Editing a minibinder against a phage head-tail joining protein

A tyrosine on one strand of the target, a phage head-tail joining protein, marked the binding site. It lay beside a hydrophobic patch bordered by a lysine-rich helix.

Target sequence: MIANKIKPKVKKVIDKFPTHVDIYRNSRNEFGEPAGEELICSVKGFYHEGNNMISAITKDKGEIKRNKQRFLMVIYDDETIKIKENDYFLLDNKKHRIKDLGNQNRLNIYFDMLLEEC

Starting binder, 70 residues: GEEEMIEIFRILLEGANDARLFIRQVMMDYIAEVEDPEIRAEYRRRLDRAMRVFEETGGDKDKTMEAIAQ

Folding the sequences together gives this model.
């Protein structure tokens, strides 16, 4: 019930700040060789960099530093359920691989997918 | 109602990888549908406070939820 109220609003935010991508998957033949690229789906998403903290552990010399994480949020629907980890897309001429789907546990509202620029 | 507003905020806070703009936009759209203007203003103030607490505490979700609930 609450998910039904959230999902349209998520879609509205995506529509307000859209990023359009075509998501692909590499296939391999029975010999493990590349066999082509398959288009999985074309989606509209909300690209964002979250706000994962940058940890600074102060000491004499070492510090831990994390690069900013990148995400693409897409609505959970009959097209986006086809997406799997290691699928990829081009954005701004850079390849982004999906590292984690980030499903909001059984709520089925959206995927907030963690990306790795390749 | 109030319980619904708080639960929507919790769901977003837990699932949106700390995307403050996203969380705020979804909540503002929800609040805009509240008919009573004094209740809308109250929810807006609580949302603003919660988003400040989230930023000031470096993403402490328990403290952030305390801020929206009051």
């Amino acid at each position: 019930m609450i998910a039904n109220k959230i999902k349209p609003k998520v879609k509205k935010v995506i529509d307000k700040f859209p990023t359009h991508v075509d998501i692909y998957r590499n296939s391999r033949n029975e010999f493990g060789e590349p066999a082509g690229e398959e288009l999985i789906c074309s989606v509209k998403g909300f690209y964002h960099e979250g706000n994962n903290m940058i940890s600074a552990i102060t000491k004499d010399k070492g510090e831990i530093k994390r690069n900013k994480q990148r995400f693409l949020m897409v609505i959970y629907d009959d097209e986006t359920i086809k997406i799997k980890e290691n699928d990829y897309f081009l954005l701004d001429n850079k390849k982004h691989r999906i590292k984690d789907l980030g499903n909001q546990n059984r709520l089925n509202i959206y995927f907030d997918m963690l990306l790795e620029e390749c | 109602g109030e319980e619904e507003m708080i639960e929507i905020f919790r769901i977003l806070l837990e699932g949106a990888n700390d995307a403050r703009l996203f969380i705020r936009q979804v909540m503002m759209d929800y609040i805009a549908e509240v008919e009573d203007p004094e209740i809308r203003a109250e929810y807006r103030r609580r949302l603003d406070r919660a988003m400040r607490v989230f930023e000031e505490t470096g993403g402490d979700k328990d403290k952030t939820m305390e801020a929206i609930a009051q």

All structures were computed rather than measured, and each change in binding reflects how a structure prediction model rated that variant's interface.

At the start, the binder's first helix lay against target Ile2, Lys5, Ile6 and Leu107 and ended at that tyrosine, Tyr110. The following loop crossed target His48, Asn51, Phe71 and Asp112, and the second helix covered the hydrophobic patch and neighboring lysines. Each design was made from, and compared with, the best one so far, called the reference. All edits refer to the binder.

1. F22K/G58Y replaced Phe22, which sat in the second helix against target Val10, Val13, Phe46, Met73 and Tyr110, and loop residue Gly58, which grazed target Met53. Predicted binding was far weaker, and the binder could not be placed with confidence. Burying a lysine's charge among hydrophobic side chains was the likely cause, although the edits were not separated.

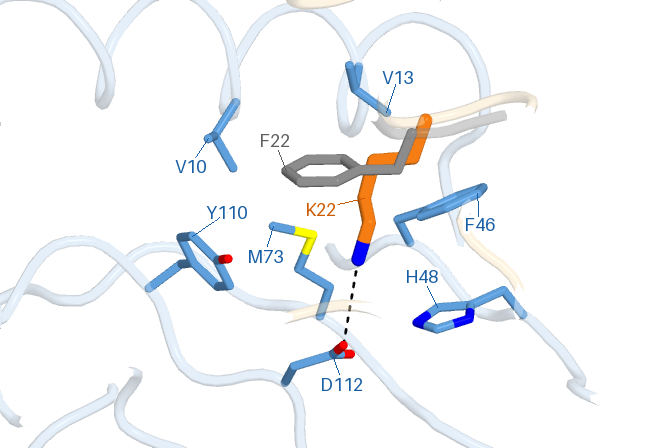
F22K among target Val10, Val13, Phe46, Met73 and Tyr110, with the old side chain gray, the new one orange and target residues blue. Dashes in these pictures mark polar contacts in a single prediction; the text counts only contacts that most of the models share.

2. R20E/T64I reversed the charge of Arg20, a second-helix residue hydrogen-bonded to target Asn51, and changed Thr64, off the interface in the fourth helix. The design came out about level in the prediction and was not kept. Glu20 only brushed Asn51, while binder Asp29 gained a salt bridge to target Lys9. The arginine's hydrogen bond seemed dispensable.

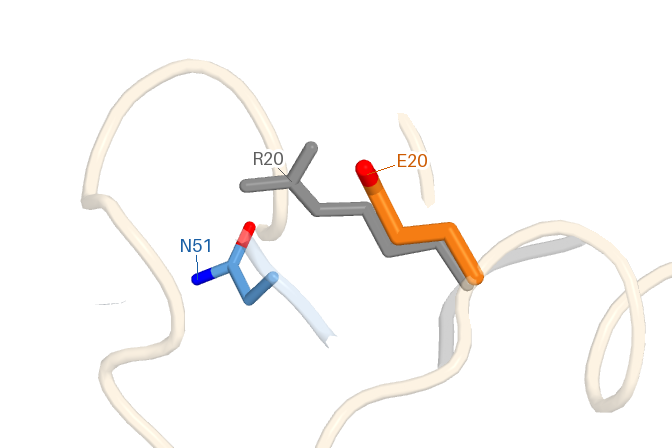
R20E beside target Asn51.

3. F22M exchanged the aromatic ring in the target's hydrophobic patch for a flexible thioether chain. Predicted binding was stronger, and this became the reference. Met22 kept target Val10, Val13, Phe46 and Met73 but left Tyr110, which gained a hydrogen bond with the backbone of binder Ala16. Binder Asp18 now met target Gly50, and binder Asp29 paired with target Lys9. Methionine may have fitted the patch in a way that let its neighbors settle.

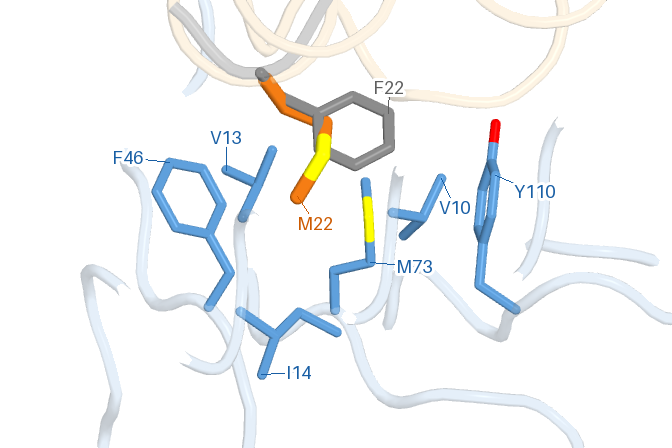
F22M with target Val10, Val13, Phe46, Met73 and Tyr110.

4. D18T altered the binder loop where Asp18 rested on target Gly50 and Asn51. The edit was computed to be unfavorable and was dropped. Thr18 scarcely reached either residue, and binder Met22 lost target Val10 and Phe46, though binder Phe54 picked up Asn51. A beta-branched side chain may have strained the loop and shifted the adjoining helix.

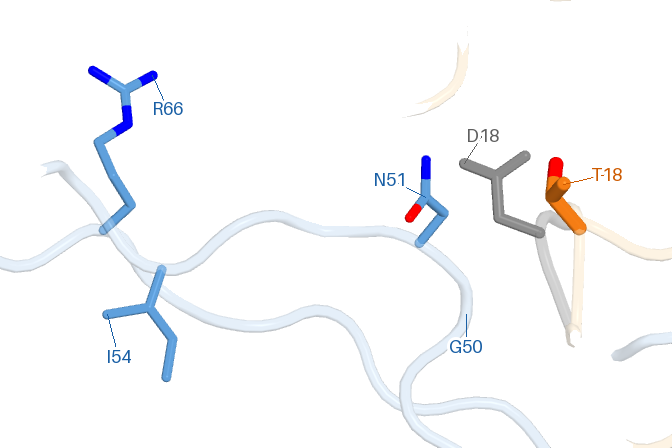
D18T near target Gly50, Asn51, Ile54 and Arg66.

5. M22L/V26Y changed two second-helix residues, Met22 in the hydrophobic patch and Val26 against target Lys9 and Val10. The pair came out far behind in the prediction, with no reliable arrangement of the complex. Either leucine's branching or tyrosine's bulk could have spoiled the fit, and this design alone could not tell them apart.

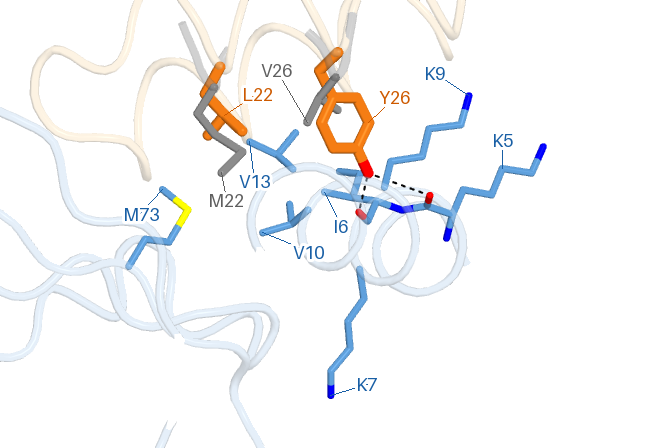
M22L/V26Y with target Ile6, Lys9, Val10, Val13 and Met73.

6. M22L alone replaced the methionine touching target Val10, Val13, Phe46 and Met73. Predicted binding was essentially unchanged, and Met22 stayed. Leu22 lost Val10 but held the others, so another aliphatic side chain appeared acceptable. This pointed to V26Y as the main problem in design 5, probably because the ring had no room against the target helix.

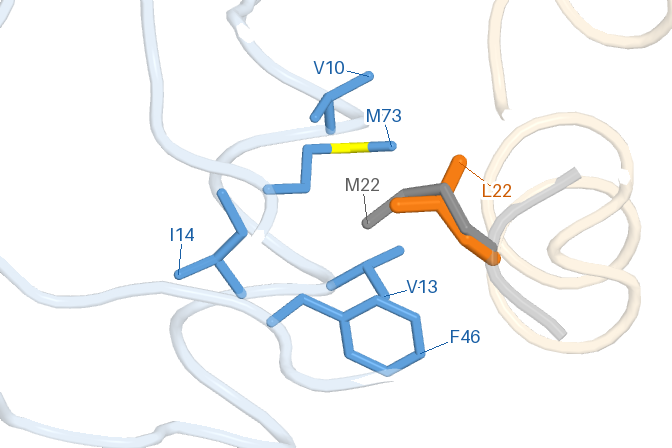
M22L among target Val10, Val13, Ile14, Phe46 and Met73.

7. I8V/M22F shortened Ile8, which lay in the first helix against target Ile2 and Ile6, and returned phenylalanine to the patch held by Met22. The edits were predicted to destabilize the complex and were set aside. Val8 kept its partners and Phe22 regained target Tyr110, but binder Gly15, Asp18 and Asp29 lost their respective hydrogen bond to Tyr110, contact with target Gly50 and salt bridge to target Lys9. This resembled design 3 in reverse, though I8V may have contributed.

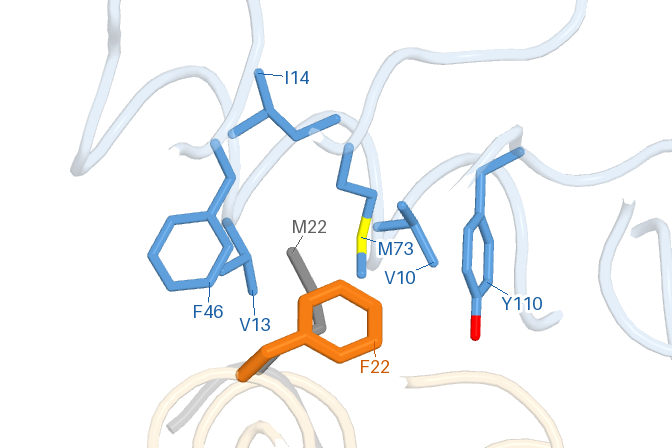
M22F with target Val10, Val13, Phe46, Met73 and Tyr110.

8. G15T/Q25N added a side chain at Gly15, whose backbone hydrogen-bonded to target Tyr110 from the end of the first helix, and shortened Gln25, which touched target Val13 from the second. Predicted binding improved, and both edits entered the reference. Thr15 hydrogen-bonded to Tyr110 and reached target Gln104, while binder Ala16 gave up its bond to the tyrosine. Asn25 stayed on Val13. The threonine's added contact was a plausible reason, but neither edit was tested alone.

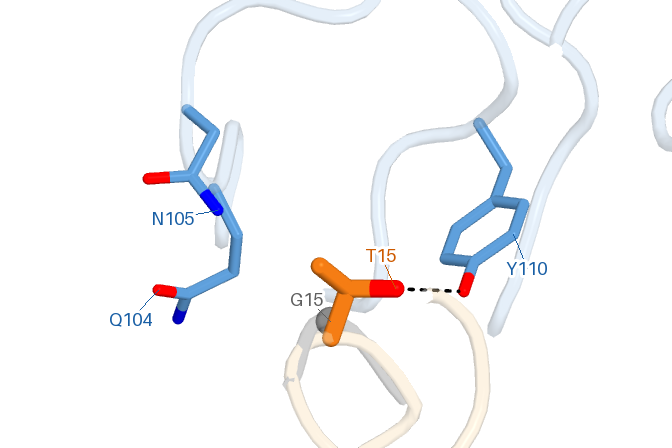
G15T beside target Gln104, Asn105 and Tyr110.

9. A19T/G58S enlarged two loop residues: Ala19, which sat on target His48, and Gly58, which skimmed target Asn51 and Met53. Predicted binding was reduced, so the reference stood. Thr19 remained on His48 and Ser58 settled against Met53, but binder Asp18 lost target Gly50. One or both positions may have needed a small residue to preserve the loop's shape.

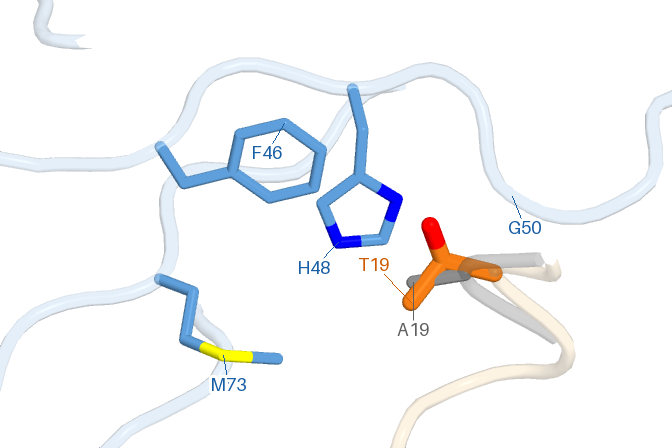
A19T near target Phe46, His48, Gly50 and Met73.

10. E4D/N17Y shortened Glu4, which touched target Ile2 and formed a salt bridge with Lys5 from the first helix. It also replaced loop residue Asn17, which lay on target Phe71 and hydrogen-bonded to Asp112. The pair was computed to be strongly unfavorable. Asp4 kept the salt bridge, and Tyr17 still met Phe71 and Asp112, with backbone hydrogen bonds to target His48 and Asp112. These contacts did not explain so large a loss, though a bulky ring may have substituted poorly for the small amide.

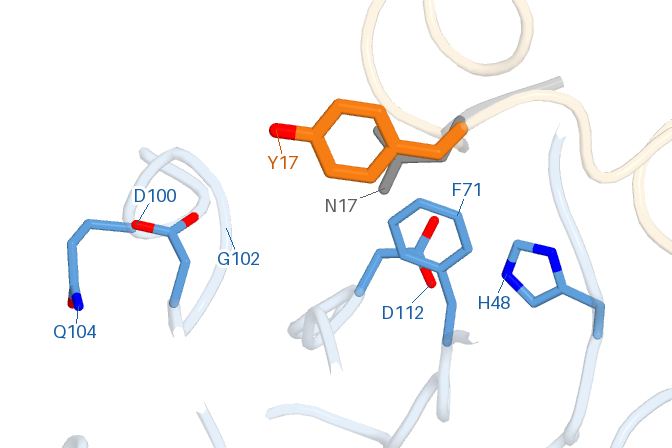
N17Y with target His48, Phe71, Gln104 and Asp112.

11. T64I on its own changed a fourth-helix threonine that had no lasting contact with the target. The prediction showed no real difference, and the edit was not retained. Ile64 also stayed clear of the interface, which suggested that design 2 had not concealed two opposing effects.

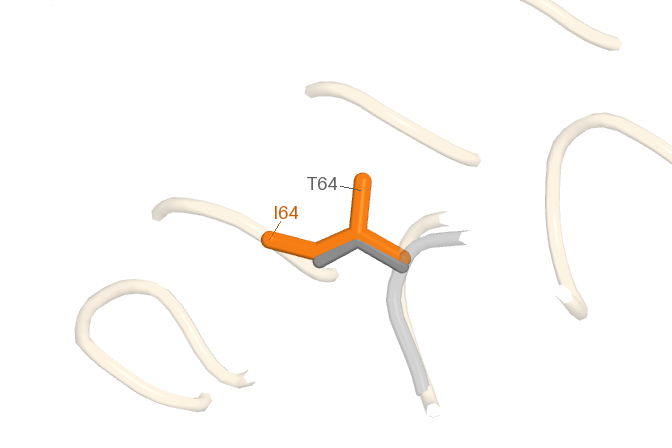
T64I, with no target residue close enough to draw.

12. E2D/D18G shortened Glu2, off the interface near the binder's N terminus, and removed the Asp18 side chain from target Gly50 and Asn51. This design came out ahead in the prediction and became the reference. Asp2 made no steady contact and Gly18 only grazed the target loop, so new contacts did not account for the gain. Glycine might have eased a backbone turn that threonine resisted in design 4, but its effect was not isolated.

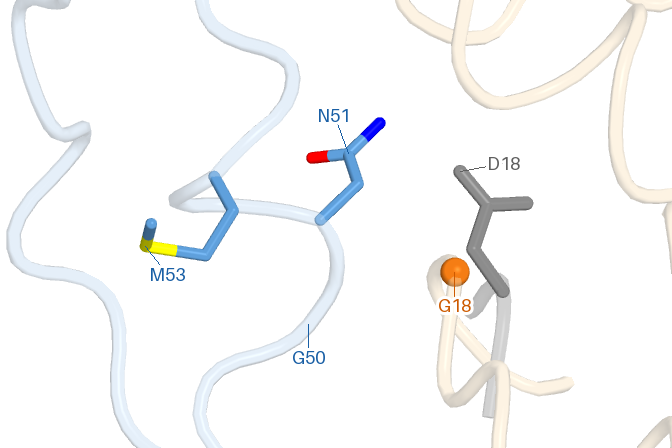
D18G beside target Gly50, Asn51 and Met53.

13. E55R/E66A replaced glutamates in the third and fourth helices, neither in steady contact with the target. Predicted binding stayed about the same, and neither edit was carried forward. The new residues were likewise uninvolved. Binder Thr15 lost its contact with target Gln104, which suggested that this contact mattered little by itself.

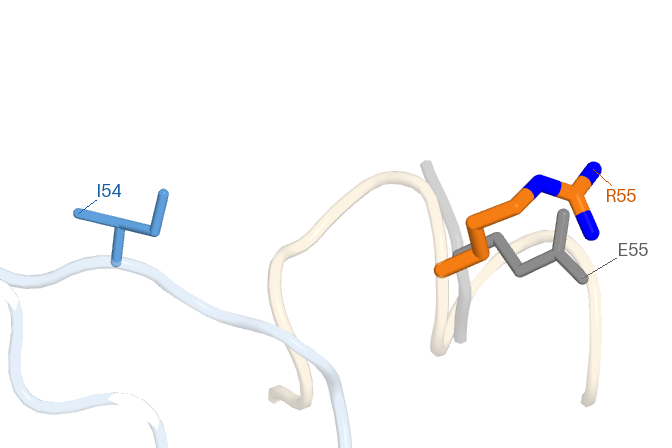
E55R with target Ile54.

14. I11T/D29K changed Ile11, which nestled among target Ile2, Ile6 and Leu107 from the first helix, and Asp29, which formed salt bridges with target Lys9 and Lys12 from the second. Predicted binding was sharply reduced, and no dependable placement emerged. Either edit could have been responsible: one put a smaller, polar group into a hydrophobic cluster, and the other set a positive charge against lysines.

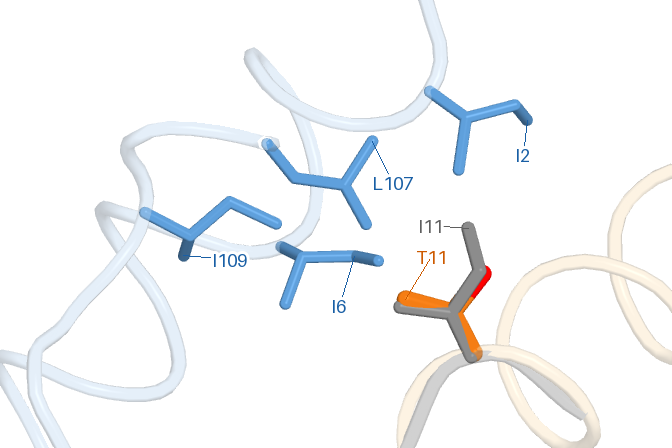
I11T, laid onto the reference's pose, with target Ile2, Ile6, Leu107 and Ile109.

15. E4W/G18M put large nonpolar side chains in place of Glu4, the partner of target Ile2 and Lys5, and Gly18, which lightly touched target Gly50 and Asn51. The edits were predicted to destabilize the complex greatly. Trp4 lost the salt bridge and hardly reached Ile2. Met18 lay against Gly50 and Asn51, while binder Phe54 left Asn51 and binder Tyr30 gained a hydrogen bond to the backbone of target Ile6. The missing charge pair, a less flexible loop or both may have outweighed the added contacts.

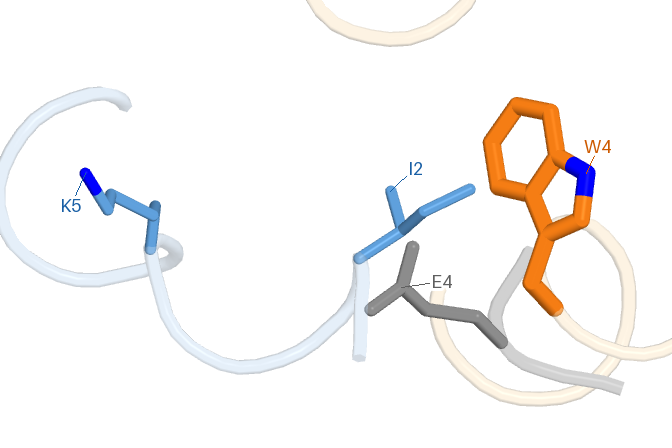
E4W beside target Ile2 and Lys5.

16. E14T/E33Y replaced Glu14, which brushed target Gln104 and Asn105 from the first helix, and Glu33, which formed a salt bridge with target Lys9 from the second. The pair was computed to be roughly neutral and was not kept. Thr14 made no steady contact, and Tyr33 only skimmed target Lys9 and Lys12. The lost bridge was probably expendable because binder Asp29 already paired with both lysines.

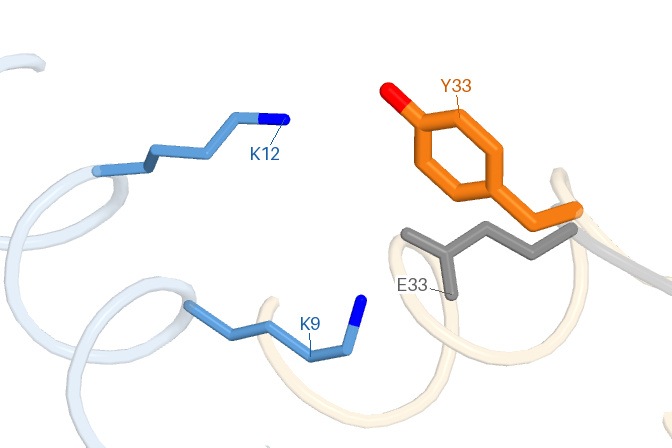
E33Y near target Lys9 and Lys12.

17. A19G/V26R removed the Ala19 methyl group from target His48 and put arginine where Val26 met target Lys9 and Val10. Predicted binding was much weaker, and the binder's position became uncertain. A long, positive side chain beside Lys9 likely brought crowding and repulsion, consistent with the tight space inferred from designs 5 and 6. A cost from A19G could not be excluded.

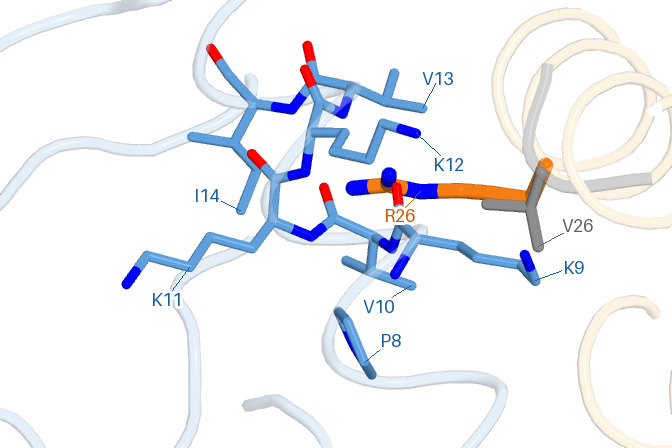
V26R, laid onto the reference's pose, with target Lys9, Val10, Lys12 and Val13.

18. E4D alone shortened the glutamate that met target Ile2 and Lys5. Predicted binding was effectively unchanged, and Glu4 remained. Asp4 kept the Ile2 contact and the Lys5 salt bridge, so either acid seemed to serve. That implicated N17Y in the large loss of design 10, although the reference had changed in between.

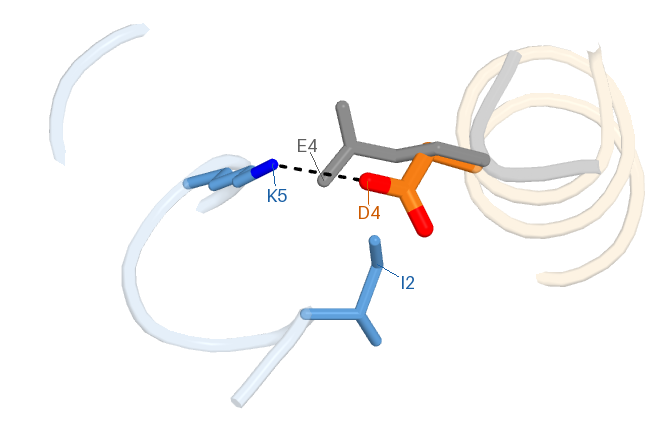
E4D beside target Ile2 and Lys5.

The best design overall was design 12, which carried E2D/G15T/D18G/F22M/Q25N and came out far ahead of the starting binder in the prediction, with a confidently modelled interface.

Final sequence: GDEEMIEIFRILLETANGARLMIRNVMMDYIAEVEDPEIRAEYRRRLDRAMRVFEETGGDKDKTMEAIAQ

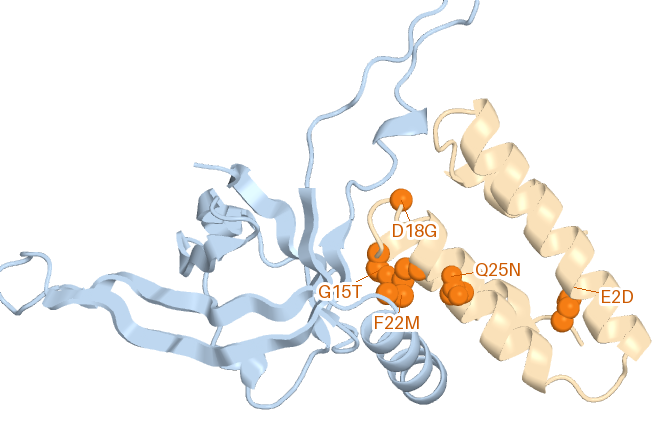
The final complex, with the target pale blue, the binder pale orange and side chains that differ from the start as orange spheres.

The predictions favored a binder built around hydrophobic contacts of modest size. Binder position 22 did best with methionine or leucine against target Val13, Phe46 and Met73, and F22M was the only gain traced to a single edit. A compact Val26 lay against target Lys9 and Val10, while binder Ile8 and Ile11 covered the cluster of target Ile2, Ile6 and Leu107. Around this core, the favored designs offered acids to the target's lysines: glutamate or aspartate at position 4 for Lys5, and Asp29 for Lys9 and Lys12.

In and beside the binder's central loop, the predictions favored small residues: Thr15 bonded to target Tyr110, Asn17 bonded to target Asp112, glycine at position 18, and Ala19 on target His48. Binder positions 14, 20, 33, 55, 64 and 66 tolerated the edits tried. The changes to avoid, inferred mostly from paired edits, were positive charge at 22, 26 or 29, large aromatic rings at 4, 17 or 26, and threonine at 11, 18 or 19.